# Mutating a minibinder against an Acer integrase zinc-binding domain-containing protein

Target sequence, possibly a single domain of the protein: MDPIADYLQNGTLPESPDQARKLKRITTRYCLIEGHLYRKGKSLPFLRCLHPDDAKWALDEVHLGDCGNHVSGERLAYQVLRMGYYWPTIHQDAKKFAQSCEP

Starting binder, 92 residues: MKEIIKMVEKAVKKYGKNKPSNESYLEFLASVAAKYDPDEKDGKELAKLVIKLIKERGIDKGLKKDELENLAYNIVFVGGVEDLEFLDKINQ

The target site includes a helical stretch from Asp18 to Arg29, rich in positive charge, a strand and loop from Arg39 to Ser43, and a largely helical region from Glu74 to Lys96. The binder faces it with its second to fifth helices and their connecting loops.

All structures and binding outcomes here are computer predictions, not measurements. Each step mutates the binder and is compared with the baseline, the best design so far. Mutations carry forward only when the baseline changes.

## Step 1: Leucine in place of Glu67

Q: Binder Glu67, in helix 4, only grazes target Gln92. With leucine in its place, how well is the binder predicted to bind?

A: Probably less well than before. Leucine also just grazes Gln92, so the contacts do not explain the decline.

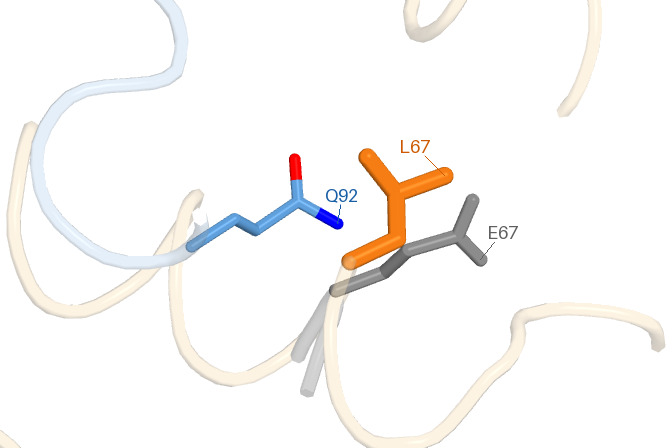
Leucine in place of binder Glu67 near target Gln92, with the old side chain gray, the new one orange and target residues blue. Dashes in these pictures mark polar contacts in a single prediction; the text goes by what most predictions agree on, which may be fewer bonds.

## Step 2: Methionine in place of Glu40

Q: Binder Glu40, in helix 3, lies against target Arg75 and Tyr78 and forms a salt bridge with Arg75. In which direction does methionine in its place push predicted binding?

A: Downward. Methionine meets target Lys42 instead, and binder Pro38 gains a backbone hydrogen bond to target Ser43. These apparently cannot repay the lost contacts.

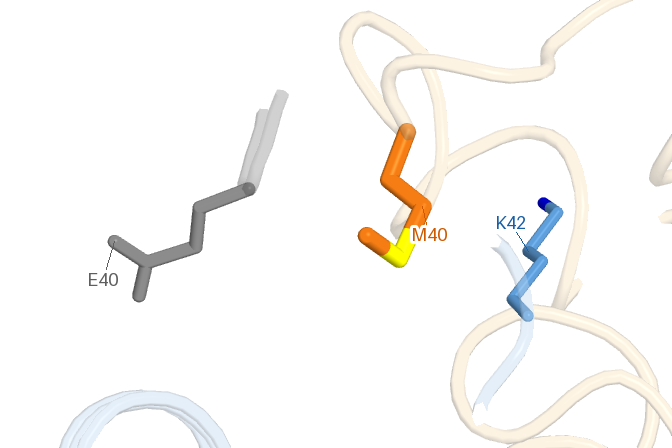
Methionine in place of Glu40 near target Lys42, with the old binder overlaid on the new pose.

## Step 3: Histidine in place of Glu69

Q: Binder Glu69, in helix 4, forms a salt bridge with target Lys95. Is histidine in its place good or bad for predicted binding?

A: Neither, so the baseline stays. Histidine gives up the bridge but rests against target Glu74 and His91, plausibly an even trade.

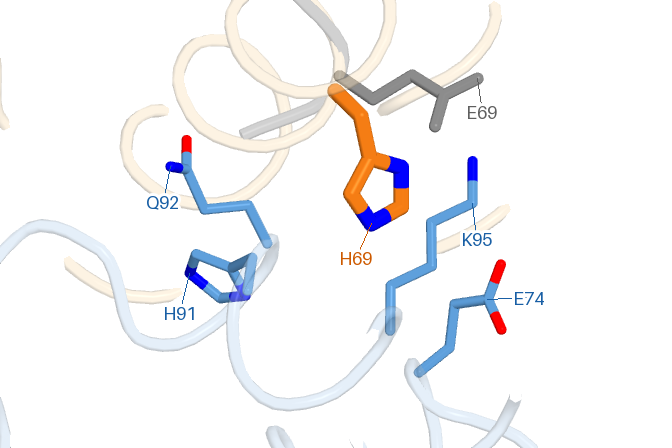
Histidine in place of Glu69, with target Glu74, His91, Gln92 and Lys95.

## Step 4: Glutamate in place of Asn70, arginine in place of Tyr73

Q: In binder helix 4, Asn70 hydrogen-bonds to the backbone of target Pro88, His91 and Gln92. Tyr73 nestles among target Ala77, Leu81, Ile90 and His91 and bonds to the backbone of Ala77 and Tyr78. If you tried glutamate at 70 and arginine at 73, what prediction would you anticipate?

A: A large decline, with no reliable placement of the binder. Charges may suit neither spot, but this step cannot separate the two mutations.

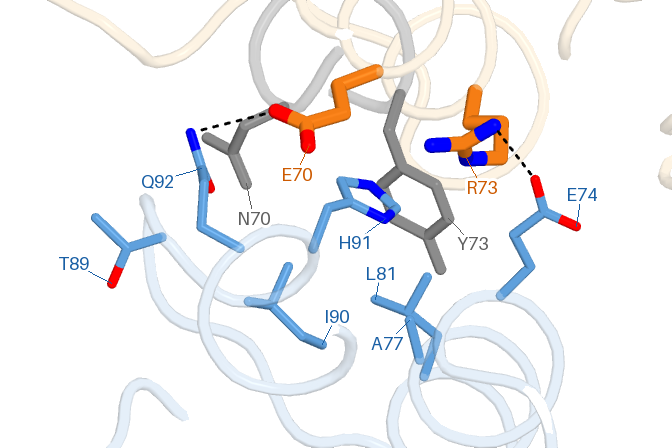
Glutamate in place of Asn70 and arginine in place of Tyr73, with target Ala77, Leu81 and Thr89 to Gln92.

## Step 5: Glutamate in place of Ala33, leucine in place of Phe77

Q: Binder Ala33, in helix 2, bonds through its backbone to target Lys42, while binder Phe77, in helix 4, leans on target Tyr78. Are glutamate at 33 and leucine at 77 expected to weaken or strengthen the association?

A: They greatly weaken it, and the predicted arrangement becomes uncertain. Lost aromatic packing, the added charge or both could be responsible.

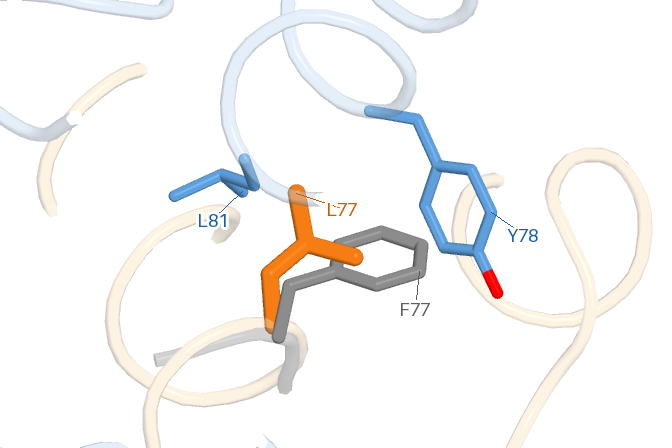
Leucine in place of Phe77, with target Tyr78 and Leu81.

## Step 6: Tyrosine in place of Val76

Q: Binder Val76, in helix 4, makes a backbone hydrogen bond to target Lys42. With tyrosine in its place, what binding is predicted?

A: Probably weaker than before. The bond survives, but the ring adds no target contact and binder Tyr73 loses target Leu81. The extra bulk may disturb nearby packing.

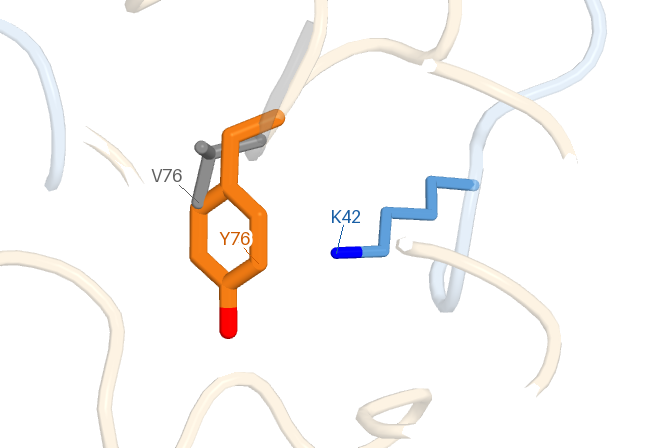
Tyrosine in place of Val76, beside target Lys42.

## Step 7: Threonine in place of Asn70

Q: Besides its three hydrogen-bond partners, binder Asn70 touches target Thr89. Which way does threonine in its place move predicted binding?

A: Sharply downward, leaving no dependable pose. Threonine is polar too, but probably lacks the reach and amide geometry to bond with that stretch of target backbone.

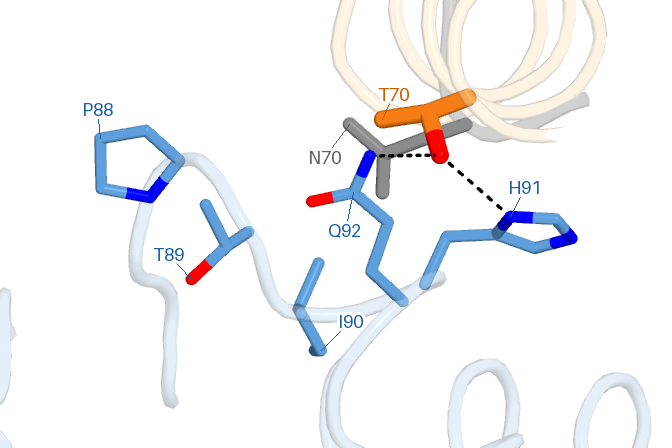
Threonine in place of Asn70, with target Pro88 to Gln92.

## Step 8: Aspartate in place of Glu82, aspartate in place of Asn91

Q: Binder Glu82, in a loop, forms salt bridges with target Arg29 and Arg39, bonds to Tyr86 and touches Ile26 and Tyr30. Binder Asn91, in helix 5, brushes target Lys22. Is aspartate at both positions good or bad for predicted binding?

A: Good, and both mutations enter the baseline. Asp82 keeps both bridges and now hydrogen-bonds to target Tyr30, while Asp91 has no lasting target contact. The shorter acid may fit better, though this step alone cannot assign credit.

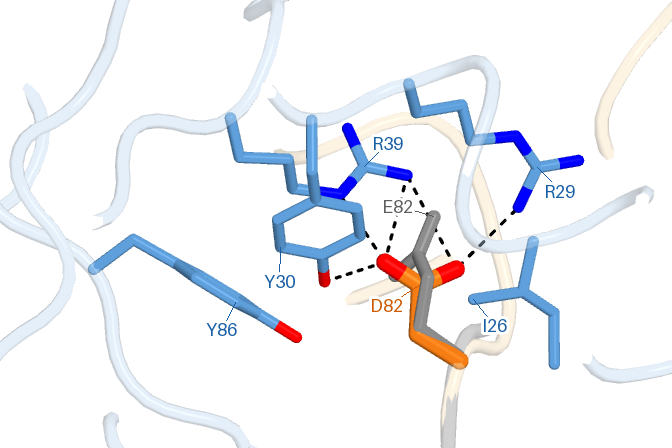
Aspartate in place of Glu82, with target Ile26, Arg29, Tyr30, Arg39 and Tyr86.

## Step 9: Glutamate in place of Asp82

Q: Binder Asp82 pairs with target Arg29 and Arg39 and bonds to Tyr30. If you restored glutamate while keeping binder Asp91, what would you expect?

A: A predicted decline, which shows that Asp82 itself helps. Glutamate keeps these partners and adds target Tyr86, but binder Tyr73 loses target Ala77 and Ile90. The longer side chain may nudge helix 4 from its best position.

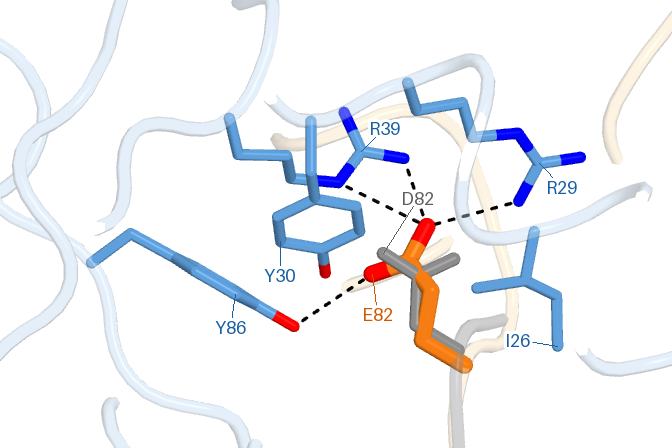
Glutamate in place of Asp82, with target Ile26, Arg29, Tyr30, Arg39 and Tyr86.

## Step 10: Arginine in place of Val78

Q: Binder Val78, in helix 4, sits against target Arg39, Leu81 and Tyr86, its backbone bonded to Arg39. Does arginine in its place weaken or strengthen the modelled association?

A: It weakens it greatly. Arginine keeps those contacts and even reaches target Leu47, but a long, positive side chain likely fits poorly in a partly hydrophobic site beside Arg39.

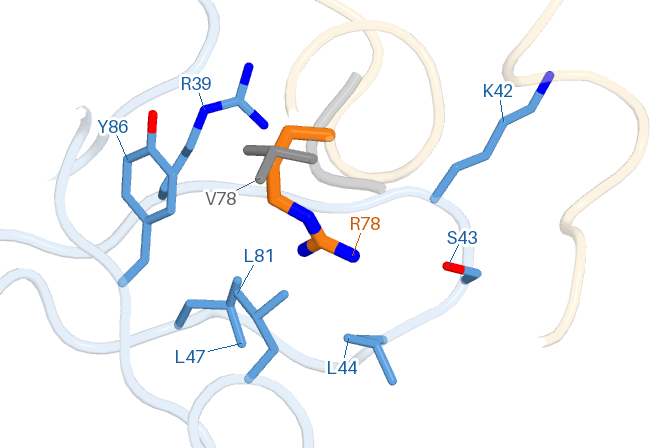
Arginine in place of Val78, with target Arg39, Leu47, Leu81 and Tyr86.

## Step 11: Histidine in place of Asn74

Q: Binder Asn74, in helix 4, hydrogen-bonds to the backbone of target Pro88. With histidine in its place, how well is the binder expected to bind?

A: Probably less well. Histidine trades the bond for contact with target Tyr86, and the binder shifts, shedding several helix 2 contacts. The amide may help hold the pose.

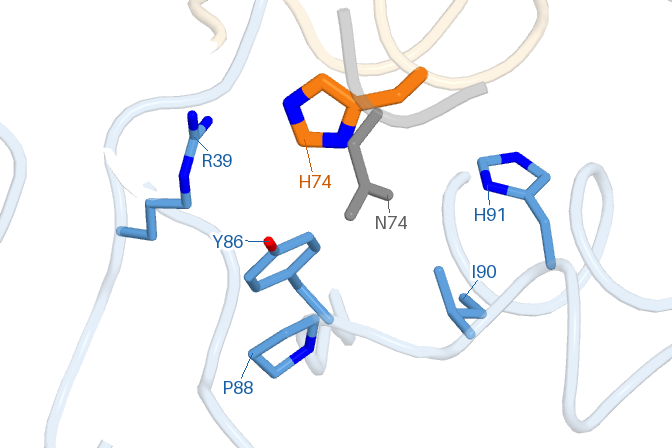
Histidine in place of Asn74, with target Tyr86, Pro88 and their neighbours.

## Step 12: Tryptophan in place of Gly79

Q: Binder Gly79, in a loop, lightly touches target Arg39 and Lys42. Where does tryptophan in its place send predicted binding?

A: Downward. The ring lies on target Gly41 and Lys42, but binder Ala33 loses its backbone bond to Lys42. Crowding or lost glycine flexibility may be the cause.

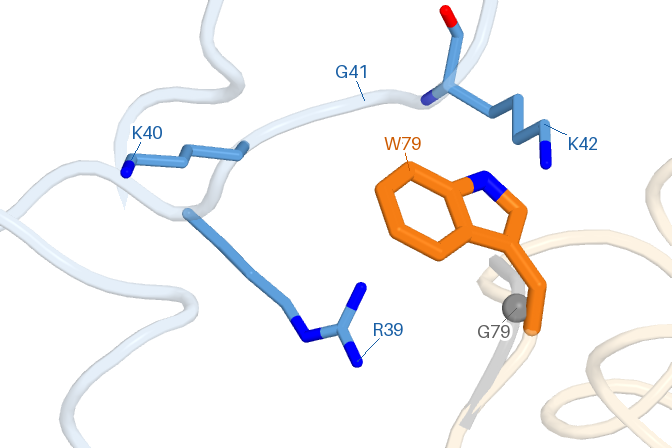
Tryptophan in place of Gly79, with target Arg39 to Lys42.

## Step 13: Methionine in place of Asn70

Q: Binder Asn70 bonds to the target backbone at Pro88, His91 and Gln92. Is methionine in its place good or bad for predicted binding?

A: Very bad. Methionine touches only Gln92 and makes none of the bonds. Together with the threonine result, this suggests that the site needs asparagine's precisely placed amide.

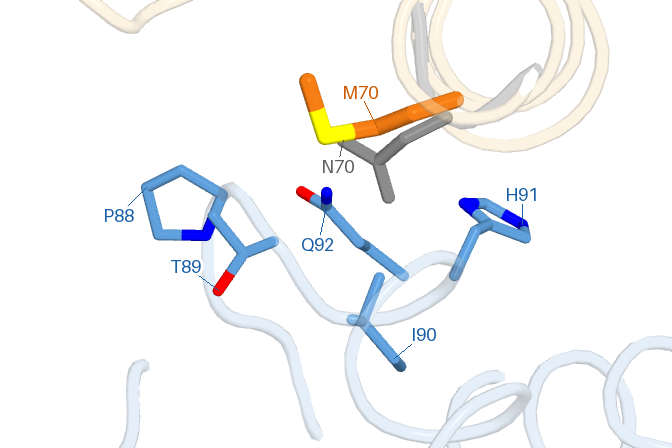
Methionine in place of Asn70, with target Pro88 to Gln92.

## Step 14: Phenylalanine in place of Tyr73

Q: Binder Tyr73 sits among target Ala77, Leu81, Ile90 and His91, bonding to the backbone of Ala77 and Tyr78. If you tried phenylalanine, what outcome would you anticipate?

A: A predicted improvement, and Phe73 joins the baseline. The hydrogen bonds go, but the ring keeps its packing and adds target Tyr78. In this mostly hydrophobic pocket, burying a hydroxyl may cost more than its bonds return.

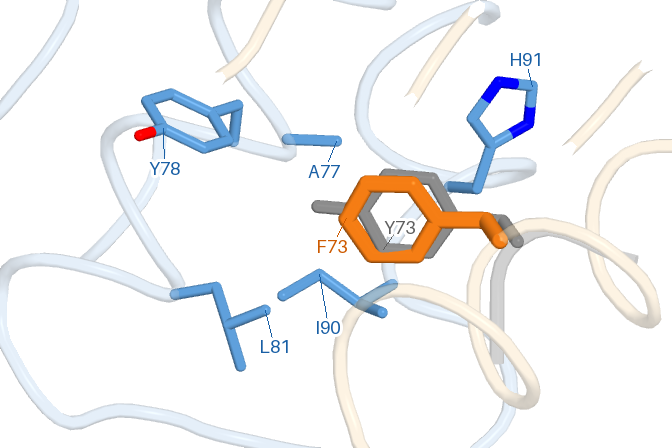
Phenylalanine in place of Tyr73, with target Ala77, Tyr78, Leu81, Ile90 and His91.

## Step 15: Tyrosine in place of Glu40

Q: Binder Glu40 pairs with target Arg75 and touches Tyr78. Does tyrosine in its place weaken or strengthen the predicted association?

A: It does neither, so Glu40 stays. Tyrosine keeps target Tyr78, spreads over Lys42, Ser43 and Leu44, and bonds to the Ser43 backbone. Unlike methionine, it seems to gain enough to offset the lost salt bridge.

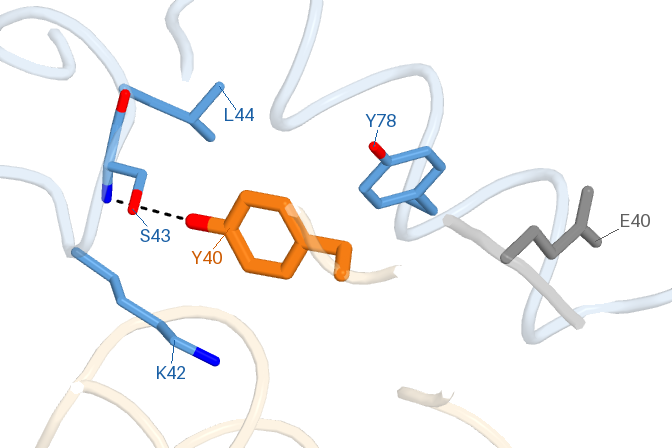
Tyrosine in place of Glu40, with target Lys42, Ser43, Leu44 and Tyr78 and the old binder overlaid on the new pose.

## Step 16: Tyrosine in place of Leu87

Q: Binder Leu87, in helix 5, skims target Lys22, Arg25 and Ile26. With tyrosine in its place, how well does the modelled binder bind?

A: Probably less well than before. Tyrosine settles against Lys22, and the contacts offer no clear reason for the decline.

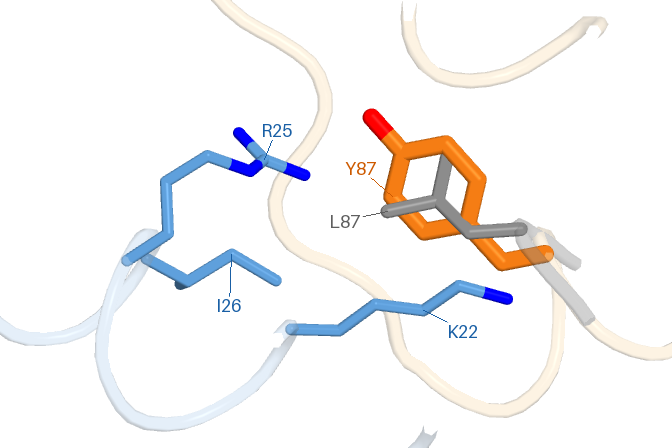
Tyrosine in place of Leu87, with target Lys22, Arg25 and Ile26.

## Step 17: Methionine in place of Asp82

Q: Binder Asp82 links target Arg29, Arg39 and Tyr30. In which direction does methionine in its place push predicted binding?

A: Steeply downward. Methionine loses all three and only brushes target Pro88. The two arginines probably need a negative partner.

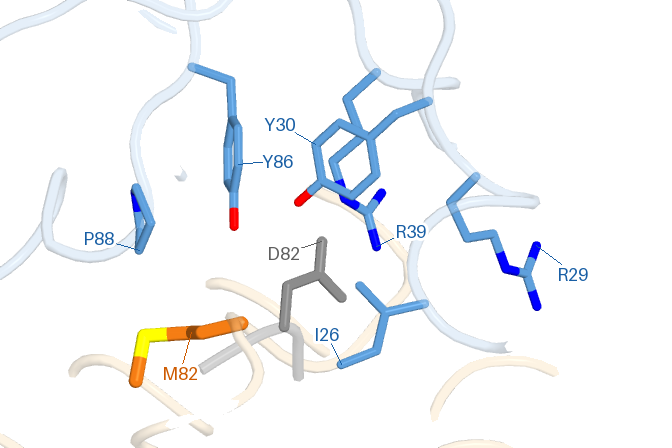
Methionine in place of Asp82, with target Arg29, Tyr30, Arg39 and Pro88.

## Step 18: Tryptophan in place of Asp82

Q: Alongside its salt bridges, binder Asp82 rests on target Ile26 and Tyr30. Is tryptophan in its place good or bad for predicted binding?

A: Very bad. Tryptophan hardly reaches Ile26, and both bridges vanish. A large ring apparently cannot substitute for the charge.

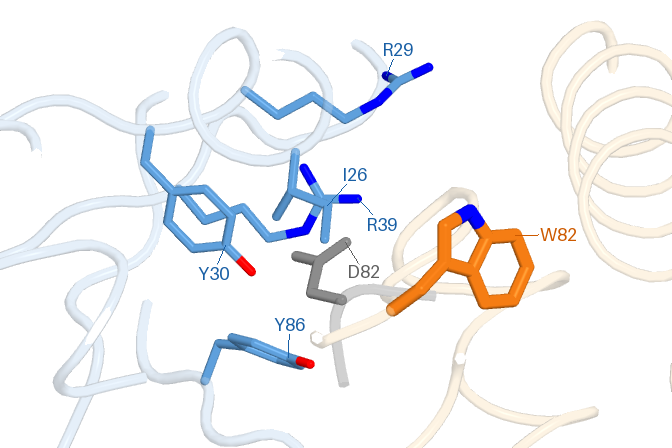
Tryptophan in place of Asp82, with target Ile26, Arg29, Tyr30, Arg39 and Tyr86.

## Step 19: Leucine in place of Ala33

Q: Binder Ala33 meets target Lys42 through a backbone hydrogen bond. If you tried leucine here, what would you expect?

A: A predicted improvement, so Leu33 enters the baseline. The bond remains, while binder Asp37 gains contact with target Lys42 and a salt bridge with target Arg82. Leucine may act indirectly, by positioning the loop after helix 2.

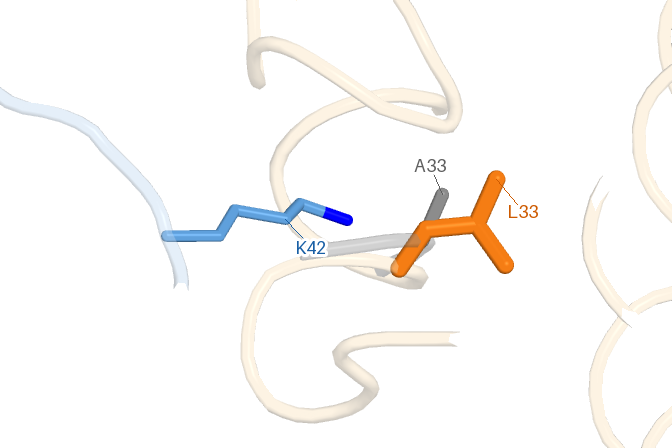
Leucine in place of Ala33, beside target Lys42.

## The resulting design

The best design comes from step 19 and carries Leu33, Phe73, Asp82 and Asp91. It is predicted to bind far better than the starting binder, with a confidently modelled interface.

Final sequence: MKEIIKMVEKAVKKYGKNKPSNESYLEFLASVLAKYDPDEKDGKELAKLVIKLIKERGIDKGLKKDELENLAFNIVFVGGVDDLEFLDKIDQ

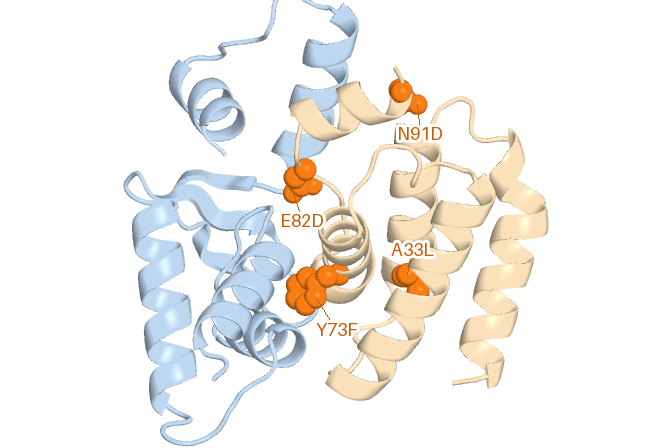
The final complex, with the target pale blue, the binder pale orange and side chains that differ from the start as orange spheres.

## What this target wants

The predictions favor an interface built around binder helix 4 and the loop after it. Asn70 and Asn74 supply amides for the target backbone around Pro88 to Gln92. Phe73 fills the pocket lined by target Ala77, Tyr78, Leu81, Ile90 and His91, and compact, hydrophobic Val78 sits against target Leu81 and Tyr86. Position 82 needs an acid for target Arg29 and Arg39, preferably aspartate.

Around this core, the predictions favor leucine over alanine at binder position 33. Position 40 accepts glutamate or tyrosine, and 69 accepts glutamate or histidine. The individual contributions of binder Phe77 and Asp91 remain untested.

In the binder, the predictions argue most strongly against replacing Asn70, removing the charge at 82 or putting arginine at 78. They also disfavor histidine at 74, large rings at 76, 79 and 87, methionine at 40 and leucine at 67.